The starting design is an antibody Fv modelled against the protein component of ribonuclease P from Staphylococcus aureus.

Target sequence: MLLEKAYRIKKNADFQRIYKKGHSVANRQFVVYTCNNKEIDHFRLGISVSKKLGNAVLRNKIKRAIRENFKVHKSHILAKDIIVIARQPAKDMTTLQIQNSLEHVLKIAKVFNKKIK

Starting design: VH: QVKLQQSGAEFVKAGASVKLSCKTSGYDIEYLEIHWVKQSPGQGLEWIGEIMPKYGMTNYNQKFKGKATLTVDKSSSTAYMHLNSLTSEDSAVYYCTSMLGEFDSWGQGTTVTVSS VL: DIELTQSPLSLPVSLGDQASISCTSSQSLSTSDYPTYFHWYLQKPGQSPKLLIYTVSNRLSGVPDRFSGSGSGTDFTLKISRVEAADLGIYFCSQGLNRIVTFGGGTKLEIK

This is the structural model for those sequences.
Amino acid sequence: MLLEKAYRIKKNADFQRIYKKGHSVANRQFVVYTCNNKEIDHFRLGISVSKKLGNAVLRNKIKRAIRENFKVHKSHILAKDIIVIARQPAKDMTTLQIQNSLEHVLKIAKVFNKKIK
Amino acid sequence: QVKLQQSGAEFVKAGASVKLSCKTSGYDIEYLEIHWVKQSPGQGLEWIGEIMPKYGMTNYNQKFKGKATLTVDKSSSTAYMHLNSLTSEDSAVYYCTSMLGEFDSWGQGTTVTVSS
Amino acid sequence: DIELTQSPLSLPVSLGDQASISCTSSQSLSTSDYPTYFHWYLQKPGQSPKLLIYTVSNRLSGVPDRFSGSGSGTDFTLKISRVEAADLGIYFCSQGLNRIVTFGGGTKLEIK
């Protein structure tokens, strides 16, 4: 089950605003920008995976793994604008490794309203 | 690991300009924040500003607006800082850095010496 | 600008001592909406600063667990439980509230 379109950041202007006004944290595999948005009642997710990281098949695999992580935690993620940027080490990760790394960095970014086991 | 390799020492006269370089490797420069920091003897660290290459966005410390200009050449994976109208107060070590959590990396620094 | 004041400016220790470094902010760095963007760096002689602890208390990979960071609001502390020779140098705090970065003046950790 994919995330609904309402949960996706697509406009370039939204990405620019979040990069300019938001804040970031990172771990080895991901950078996470977060930005408060009083106009939403649920999170919105943007995903950036560099073309230099791999071909379209690999990039889409990483994007899907990130979206699945957010779907699994949907009810526990605060109503914020969130951009996830995949870094080079993510290219060799399994879906489970991606999930564990995202939970680590998202906890640091303070985007959960409840503790994630 | 992001690696930041800075250009060599600069010896310049007051009133001149200098352009410092910071070559990145290990990650796609489009997805880095490149920050610049001044370290003066006895004054510690001062943040100059940042550039986000993907959208060409810059953010400057108000103190350095008009003094410093940050740019990036994506094709060479190199960030630049241009300092104009140099005075003796601009003599310092200048660092480029990627200040993002576990991947915060610093260049080795470039010493700028301004003579009258 | 948010000012960070470090104390002490110089901290002489013997190897194996516990060390404690304070950093006080001119205004609260705590928000309900974001992590506290407060960090600790070590600069060894002749080297660039290196990140030790980010967002108050998170150690960077490879930083020994004898380093711990704590604090909230305006008051932050770095503790080193057992100082080793590799820990000597100048420690800086930093903050990034509202995307504007400032640094503390530094604390020199040195041998008695």

Binder residues are marked HC (heavy chain) or LC (light chain) and numbered sequentially along each chain; unmarked residues belong to the target. All structures and binding effects here are computed estimates that only experiments could confirm.

HC CDR2 lies against the helix bearing Gln16, Tyr19 and Lys20. HC CDR1 reaches Tyr33, Ser48, Ser50 and Ile85, while HC CDR3 meets Asn27, Arg28 and Arg87. The light chain extends from His23 and Asn36 to Ile108 and Ala109. Each round mutates the best design so far, called the parent sequence.

## Round 1

HC Glu33 hydrogen-bonds to Tyr33, and HC Met52 rests on Tyr19. Does HC Glu33Arg + HC Met52Phe disrupt association with the target?

Prediction: No, association is promoted, and this becomes the parent sequence.

The arginine keeps the Tyr33 bond and adds one to the Tyr19 backbone, while the phenylalanine lies against Tyr19. A longer hydrogen-bond donor and an aromatic partner may together outweigh the light-chain bonds lost at Tyr19 and His23.

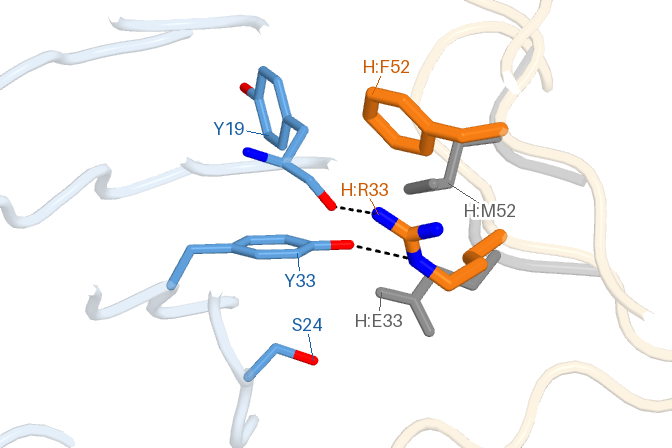
HC Glu33Arg + HC Met52Phe near Tyr19, Ser24 and Tyr33, with old side chains gray, new ones orange and target residues blue. Only one of the repeated predictions is pictured each time, with dashes for its possible hydrogen bonds; the text follows the consensus of the predictions, so the two can differ.

## Round 2

HC Phe52 contacts Tyr19, and LC Gly96 only grazes His23. Is binding increased, decreased or unchanged by HC Phe52Trp + LC Gly96Asp?

Prediction: Decreased, so the parent sequence stays.

The tryptophan spreads onto Tyr33 and Ile85, and the aspartate's backbone bonds to His23, although LC Asp33 loses its Asn36 bond. These mostly added contacts do not explain the decline.

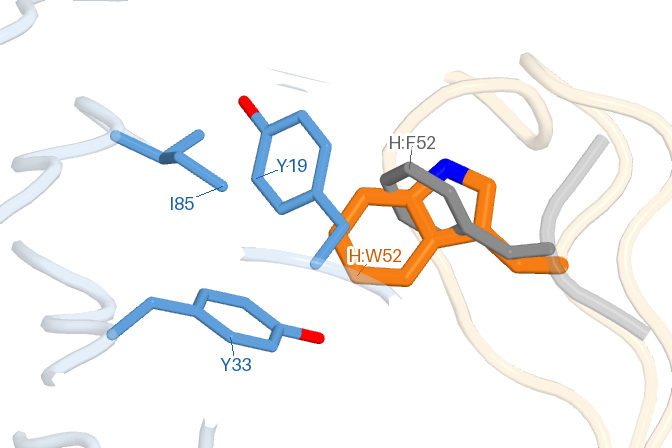
HC Phe52Trp with Tyr19, Tyr33 and Ile85.

## Round 3

HC Tyr27 leans on Arg87. HC Tyr55 hydrogen-bonds to Asn12 and nestles against Asn12, Gln16 and Tyr19. How does HC Tyr27Arg + HC Tyr55Lys look for binding?

Prediction: Very poor; binding deteriorates sharply, and the pair is dropped.

The arginine finds no stable partner, the lysine merely brushes Gln16, and HC Asp28 loses contact with Ser50 and Lys52. Trading two rings for flexible positive side chains probably sacrifices packing, and may invite repulsion from this basic protein.

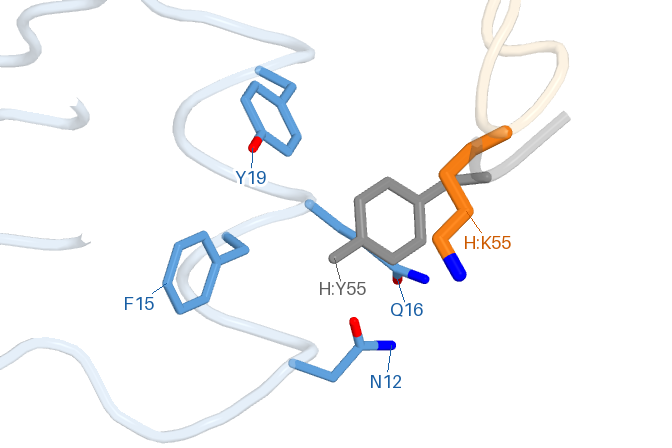
HC Tyr55Lys with Asn12, Phe15, Gln16 and Tyr19.

## Round 4

HC Arg33 bonds to Tyr33 and the Tyr19 backbone, while HC Leu100 sits loosely by Ala26, Val31 and Arg87. Would one anticipate HC Arg33Gln + HC Leu100Lys to bind less well than the parent sequence?

Prediction: Yes, weaker binding is anticipated, and neither mutation is kept.

The shorter glutamine retains only the Tyr33 bond. The lysine bonds to Ser24 and contacts Ala26, but brings charge to a partly nonpolar patch. Either change could be responsible.

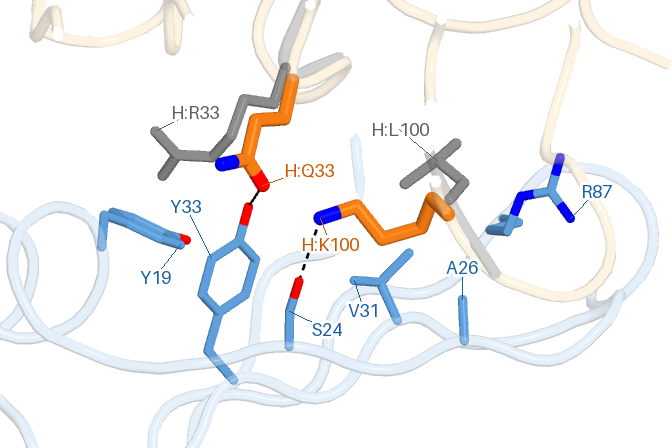
HC Arg33Gln + HC Leu100Lys with Tyr19, Ser24, Ala26, Val31, Tyr33 and Arg87.

## Round 5

HC Tyr55 engages Asn12, Gln16 and Tyr19. LC Tyr34 touches His23, Thr34 and Asn36, bonding to the Asn36 backbone. Does HC Tyr55Arg + LC Tyr34Glu give better affinity than the parent sequence has?

Prediction: No, far poorer affinity; the parent sequence stands.

The arginine preserves the Asn12 bond and Gln16 contact but leaves Tyr19, and the glutamate holds only a bond to Asn36. HC Asp28 also loses its salt bridge with Lys52. Lost ring packing is a plausible cause, though the pair cannot tell us which ring matters.

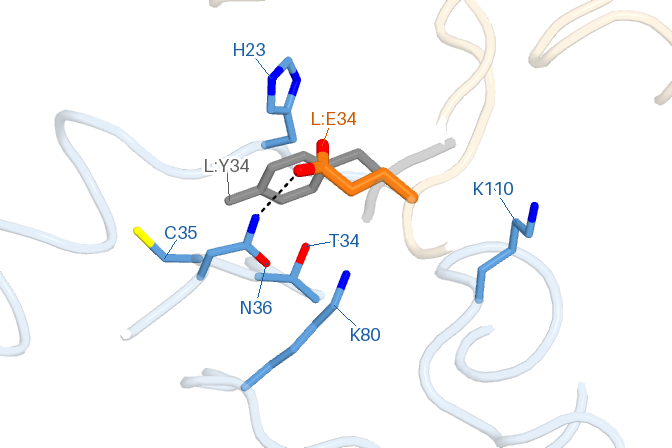
LC Tyr34Glu with His23, Thr34, Cys35, Asn36, Lys80 and Lys110.

## Round 6

HC Tyr27 rests on Arg87, and LC Arg99 skims Lys20, Gly22 and His23. Does HC Tyr27Trp + LC Arg99Tyr disrupt association?

Prediction: Yes, association is weakened, so both are set aside.

The tryptophan adds Val31 to the Arg87 contact. The tyrosine lies against Lys21 and His23 and bonds to the Lys21 backbone. Nothing in these contacts accounts for the loss: touching more of the target need not mean fitting it better.

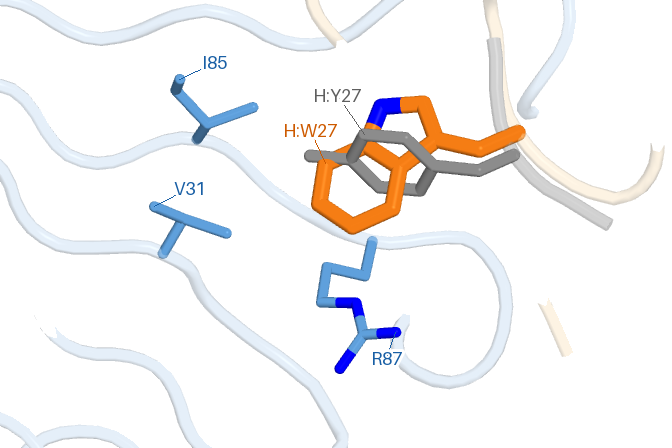
HC Tyr27Trp with Val31, Ile85 and Arg87.

## Round 7

HC Gly101, in CDR3, has no lasting contact with the target. Is binding increased, decreased or unchanged by HC Gly101Ser?

Prediction: Increased, and the variant becomes the parent sequence.

The serine sits against Ala26 and hydrogen-bonds to its backbone, while neighbouring HC Leu100 settles onto Val25, Ala26 and Val31. This lone mutation earns the credit, probably because a small polar residue anchors the loop to the strand and is less flexible than glycine.

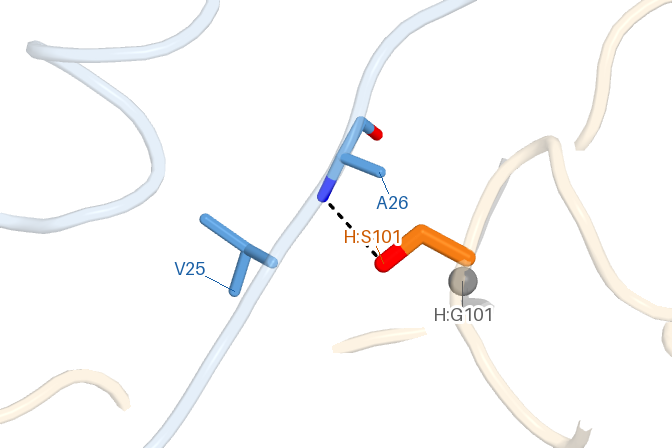
HC Gly101Ser with Val25 and Ala26.

## Round 8

HC Tyr55 still meets Asn12, Gln16 and Tyr19, and LC Pro35 lies against Ala109 and Lys110. How does HC Tyr55Trp + LC Pro35Arg look for binding?

Prediction: Very poor; binding deteriorates greatly, and the parent sequence is retained.

The complex cannot be modelled with confidence, so there are no reliable new contacts to read. Tryptophan may be too bulky for the tyrosine's site, or arginine may loosen the loop and place positive charge near Lys110.

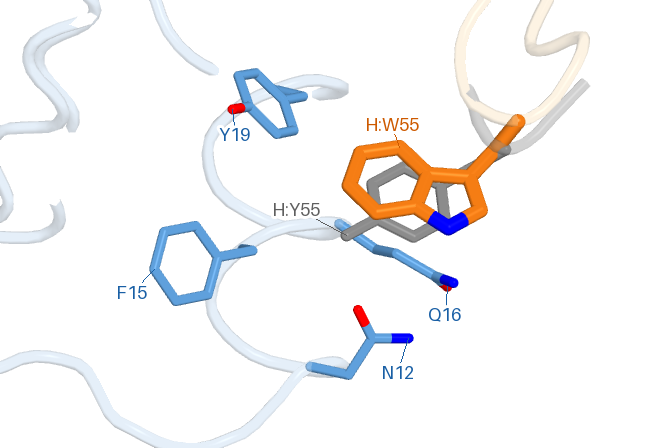
HC Tyr55Trp with Asn12, Phe15, Gln16 and Tyr19.

## Round 9

LC Tyr34 contacts His23 and Asn36, hydrogen-bonding to the latter, while LC Leu97 hardly reaches His23. Would one anticipate LC Tyr34Glu + LC Leu97Lys to bind less well than the parent sequence?

Prediction: No, one would anticipate better binding, and both mutations are carried forward.

The glutamate only brushes Asn36, Lys80 and Lys110, and the lysine has no steady partner. Nearby, LC Pro35 gains Val25, LC Asp33 trades its Asn36 bond for packing against Lys80, and the LC Gly96 backbone bonds to His23. Resettled loops, or an acid near two target lysines, may explain the gain. LC Tyr34Glu also appears in round 5, which points suspicion there toward HC Tyr55Arg.

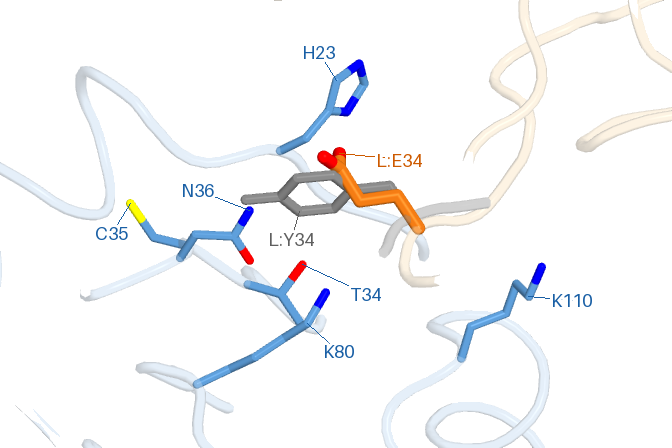
LC Tyr34Glu with His23, Thr34, Cys35, Asn36, Lys80 and Lys110.

## Round 10

HC Tyr55 bonds to Asn12 and covers Gln16 and Tyr19. Does HC Tyr55Lys alone give better affinity than the parent sequence has?

Prediction: No, much poorer affinity, and the tyrosine stays.

The lysine keeps only Gln16. HC Met57 also slips off Tyr19, and HC Asp28 loses its Ser50 bond. With the position now isolated, and the arginine and tryptophan variants also faring badly, the site seems to need tyrosine's particular combination of ring size and hydroxyl.

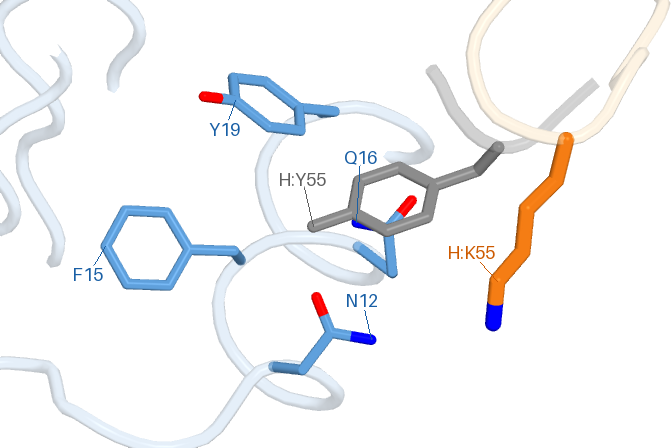
HC Tyr55Lys with Asn12, Phe15, Gln16 and Tyr19.

## Round 11

LC Tyr54, a framework residue, rests on Ile108. Does LC Tyr54Arg disrupt association?

Prediction: Yes, association is disrupted, and the mutation is discarded.

The arginine only grazes Ala26, His104 and Ile108, while HC Leu100 loses its packing on Ser24, Val25 and Ala26. The ring probably suits the nonpolar isoleucine better than a charged group does, and may also brace HC CDR3.

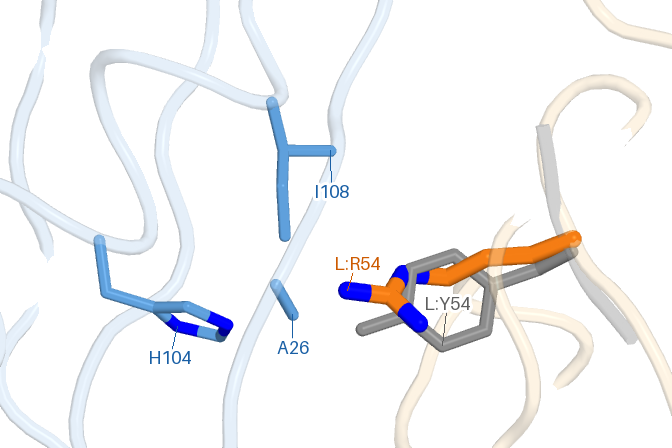
LC Tyr54Arg with Ala26, His104 and Ile108.

## Round 12

HC Tyr27 contacts Arg87. LC Asp33 lies against Lys80 and bonds to it through its own backbone. Is binding increased, decreased or unchanged by HC Tyr27Asp + LC Asp33Thr?

Prediction: Essentially unchanged, so the parent sequence remains.

The new aspartate stays against Arg87 and forms a salt bridge, perhaps compensating for the ring. The threonine loses the Lys80 packing but preserves the backbone bond, which needs no particular side chain. Opposing effects could also be cancelling.

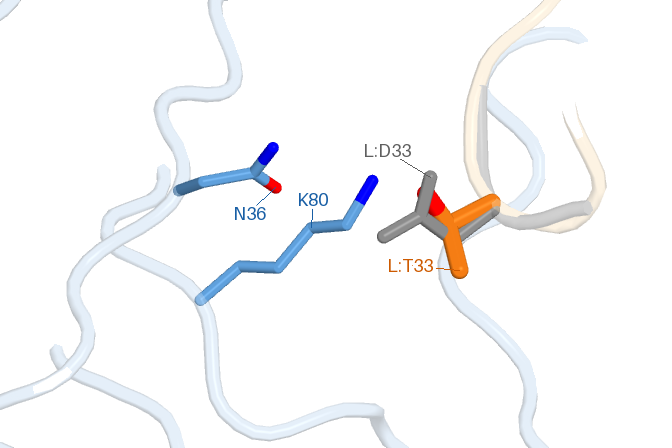
LC Asp33Thr with Asn36 and Lys80.

## Round 13

HC Tyr31 lies across Ser48 and Ile85. How does HC Tyr31Asp look for binding?

Prediction: Unremarkable, with binding about the same; the mutation is not adopted.

The aspartate makes only glancing contact with Ser48, Ser50 and Arg87, while HC Tyr27 gains a bond to Arg87 and LC Tyr37 reaches Val25. Either the original ring contributes little or these gains offset its removal.

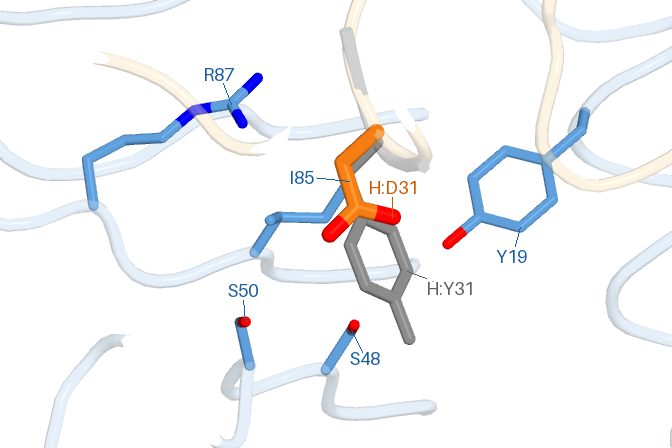
HC Tyr31Asp with Tyr19, Ser48, Ser50, Ile85 and Arg87.

## Round 14

HC Asp28 bonds to Ser50, and HC Arg33 to Tyr33 and the Tyr19 backbone. Would one anticipate HC Asp28Gln + HC Arg33Met to bind less well than the parent sequence?

Prediction: Yes, much weaker binding is anticipated, and the pair is rejected.

The glutamine keeps the Ser50 bond and contacts Lys52, but the methionine forms neither of arginine's bonds. Their loss is a likely cause, consistent with round 4, although removing an acid near Lys52 may contribute.

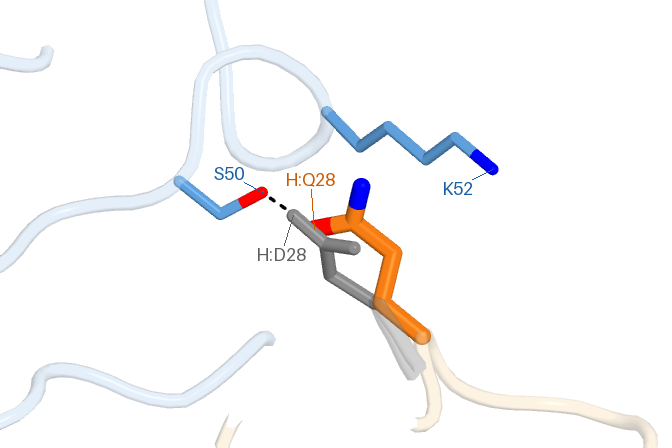
HC Asp28Gln with Ser50 and Lys52.

## What the target wants

The best design comes from round 9 and carries HC Glu33Arg + HC Met52Phe + HC Gly101Ser + LC Tyr34Glu + LC Leu97Lys. It is predicted to bind far better than the starting design, with a confidently modelled interface.

Final design: VH: QVKLQQSGAEFVKAGASVKLSCKTSGYDIEYLRIHWVKQSPGQGLEWIGEIFPKYGMTNYNQKFKGKATLTVDKSSSTAYMHLNSLTSEDSAVYYCTSMLSEFDSWGQGTTVTVSS VL: DIELTQSPLSLPVSLGDQASISCTSSQSLSTSDEPTYFHWYLQKPGQSPKLLIYTVSNRLSGVPDRFSGSGSGTDFTLKISRVEAADLGIYFCSQGKNRIVTFGGGTKLEIK

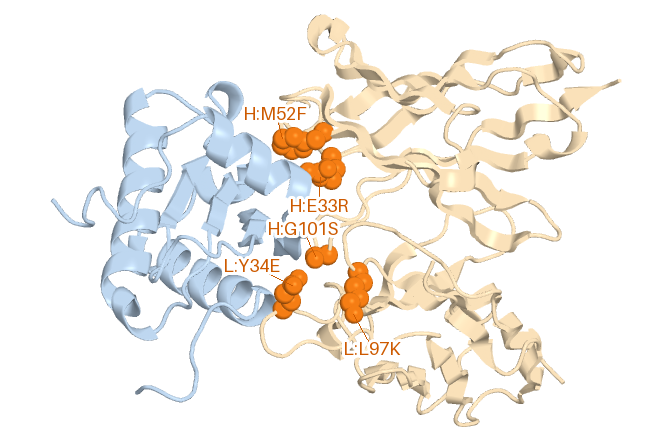
The whole final complex, target pale blue and binder pale orange, with side chains that differ from the start as orange spheres.

The predictions favor surrounding Tyr19 with HC Tyr55, HC Phe52 and HC Met57, plus a long hydrogen-bond donor, HC Arg33, that reaches both its backbone and Tyr33. Along the strand from Ser24 to Ala26, they favor nonpolar HC Leu100 beside small, polar HC Ser101, and against Ile108, the ring of LC Tyr54. Single mutations support HC Tyr55, HC Ser101 and LC Tyr54 directly; the other preferences rest on pairs or contacts alone.

LC Glu34 with LC Lys97 is favored as a pair, despite little direct contact. HC position 31 tolerates aspartate, as does HC position 27 alongside LC Thr33.

The predictions argue against replacing HC Tyr55 or HC Arg33, and against swapping interface tyrosines for positive side chains. Extra bulk also looks unhelpful, since every variant that introduces tryptophan is predicted to bind less well, even when its contacts multiply.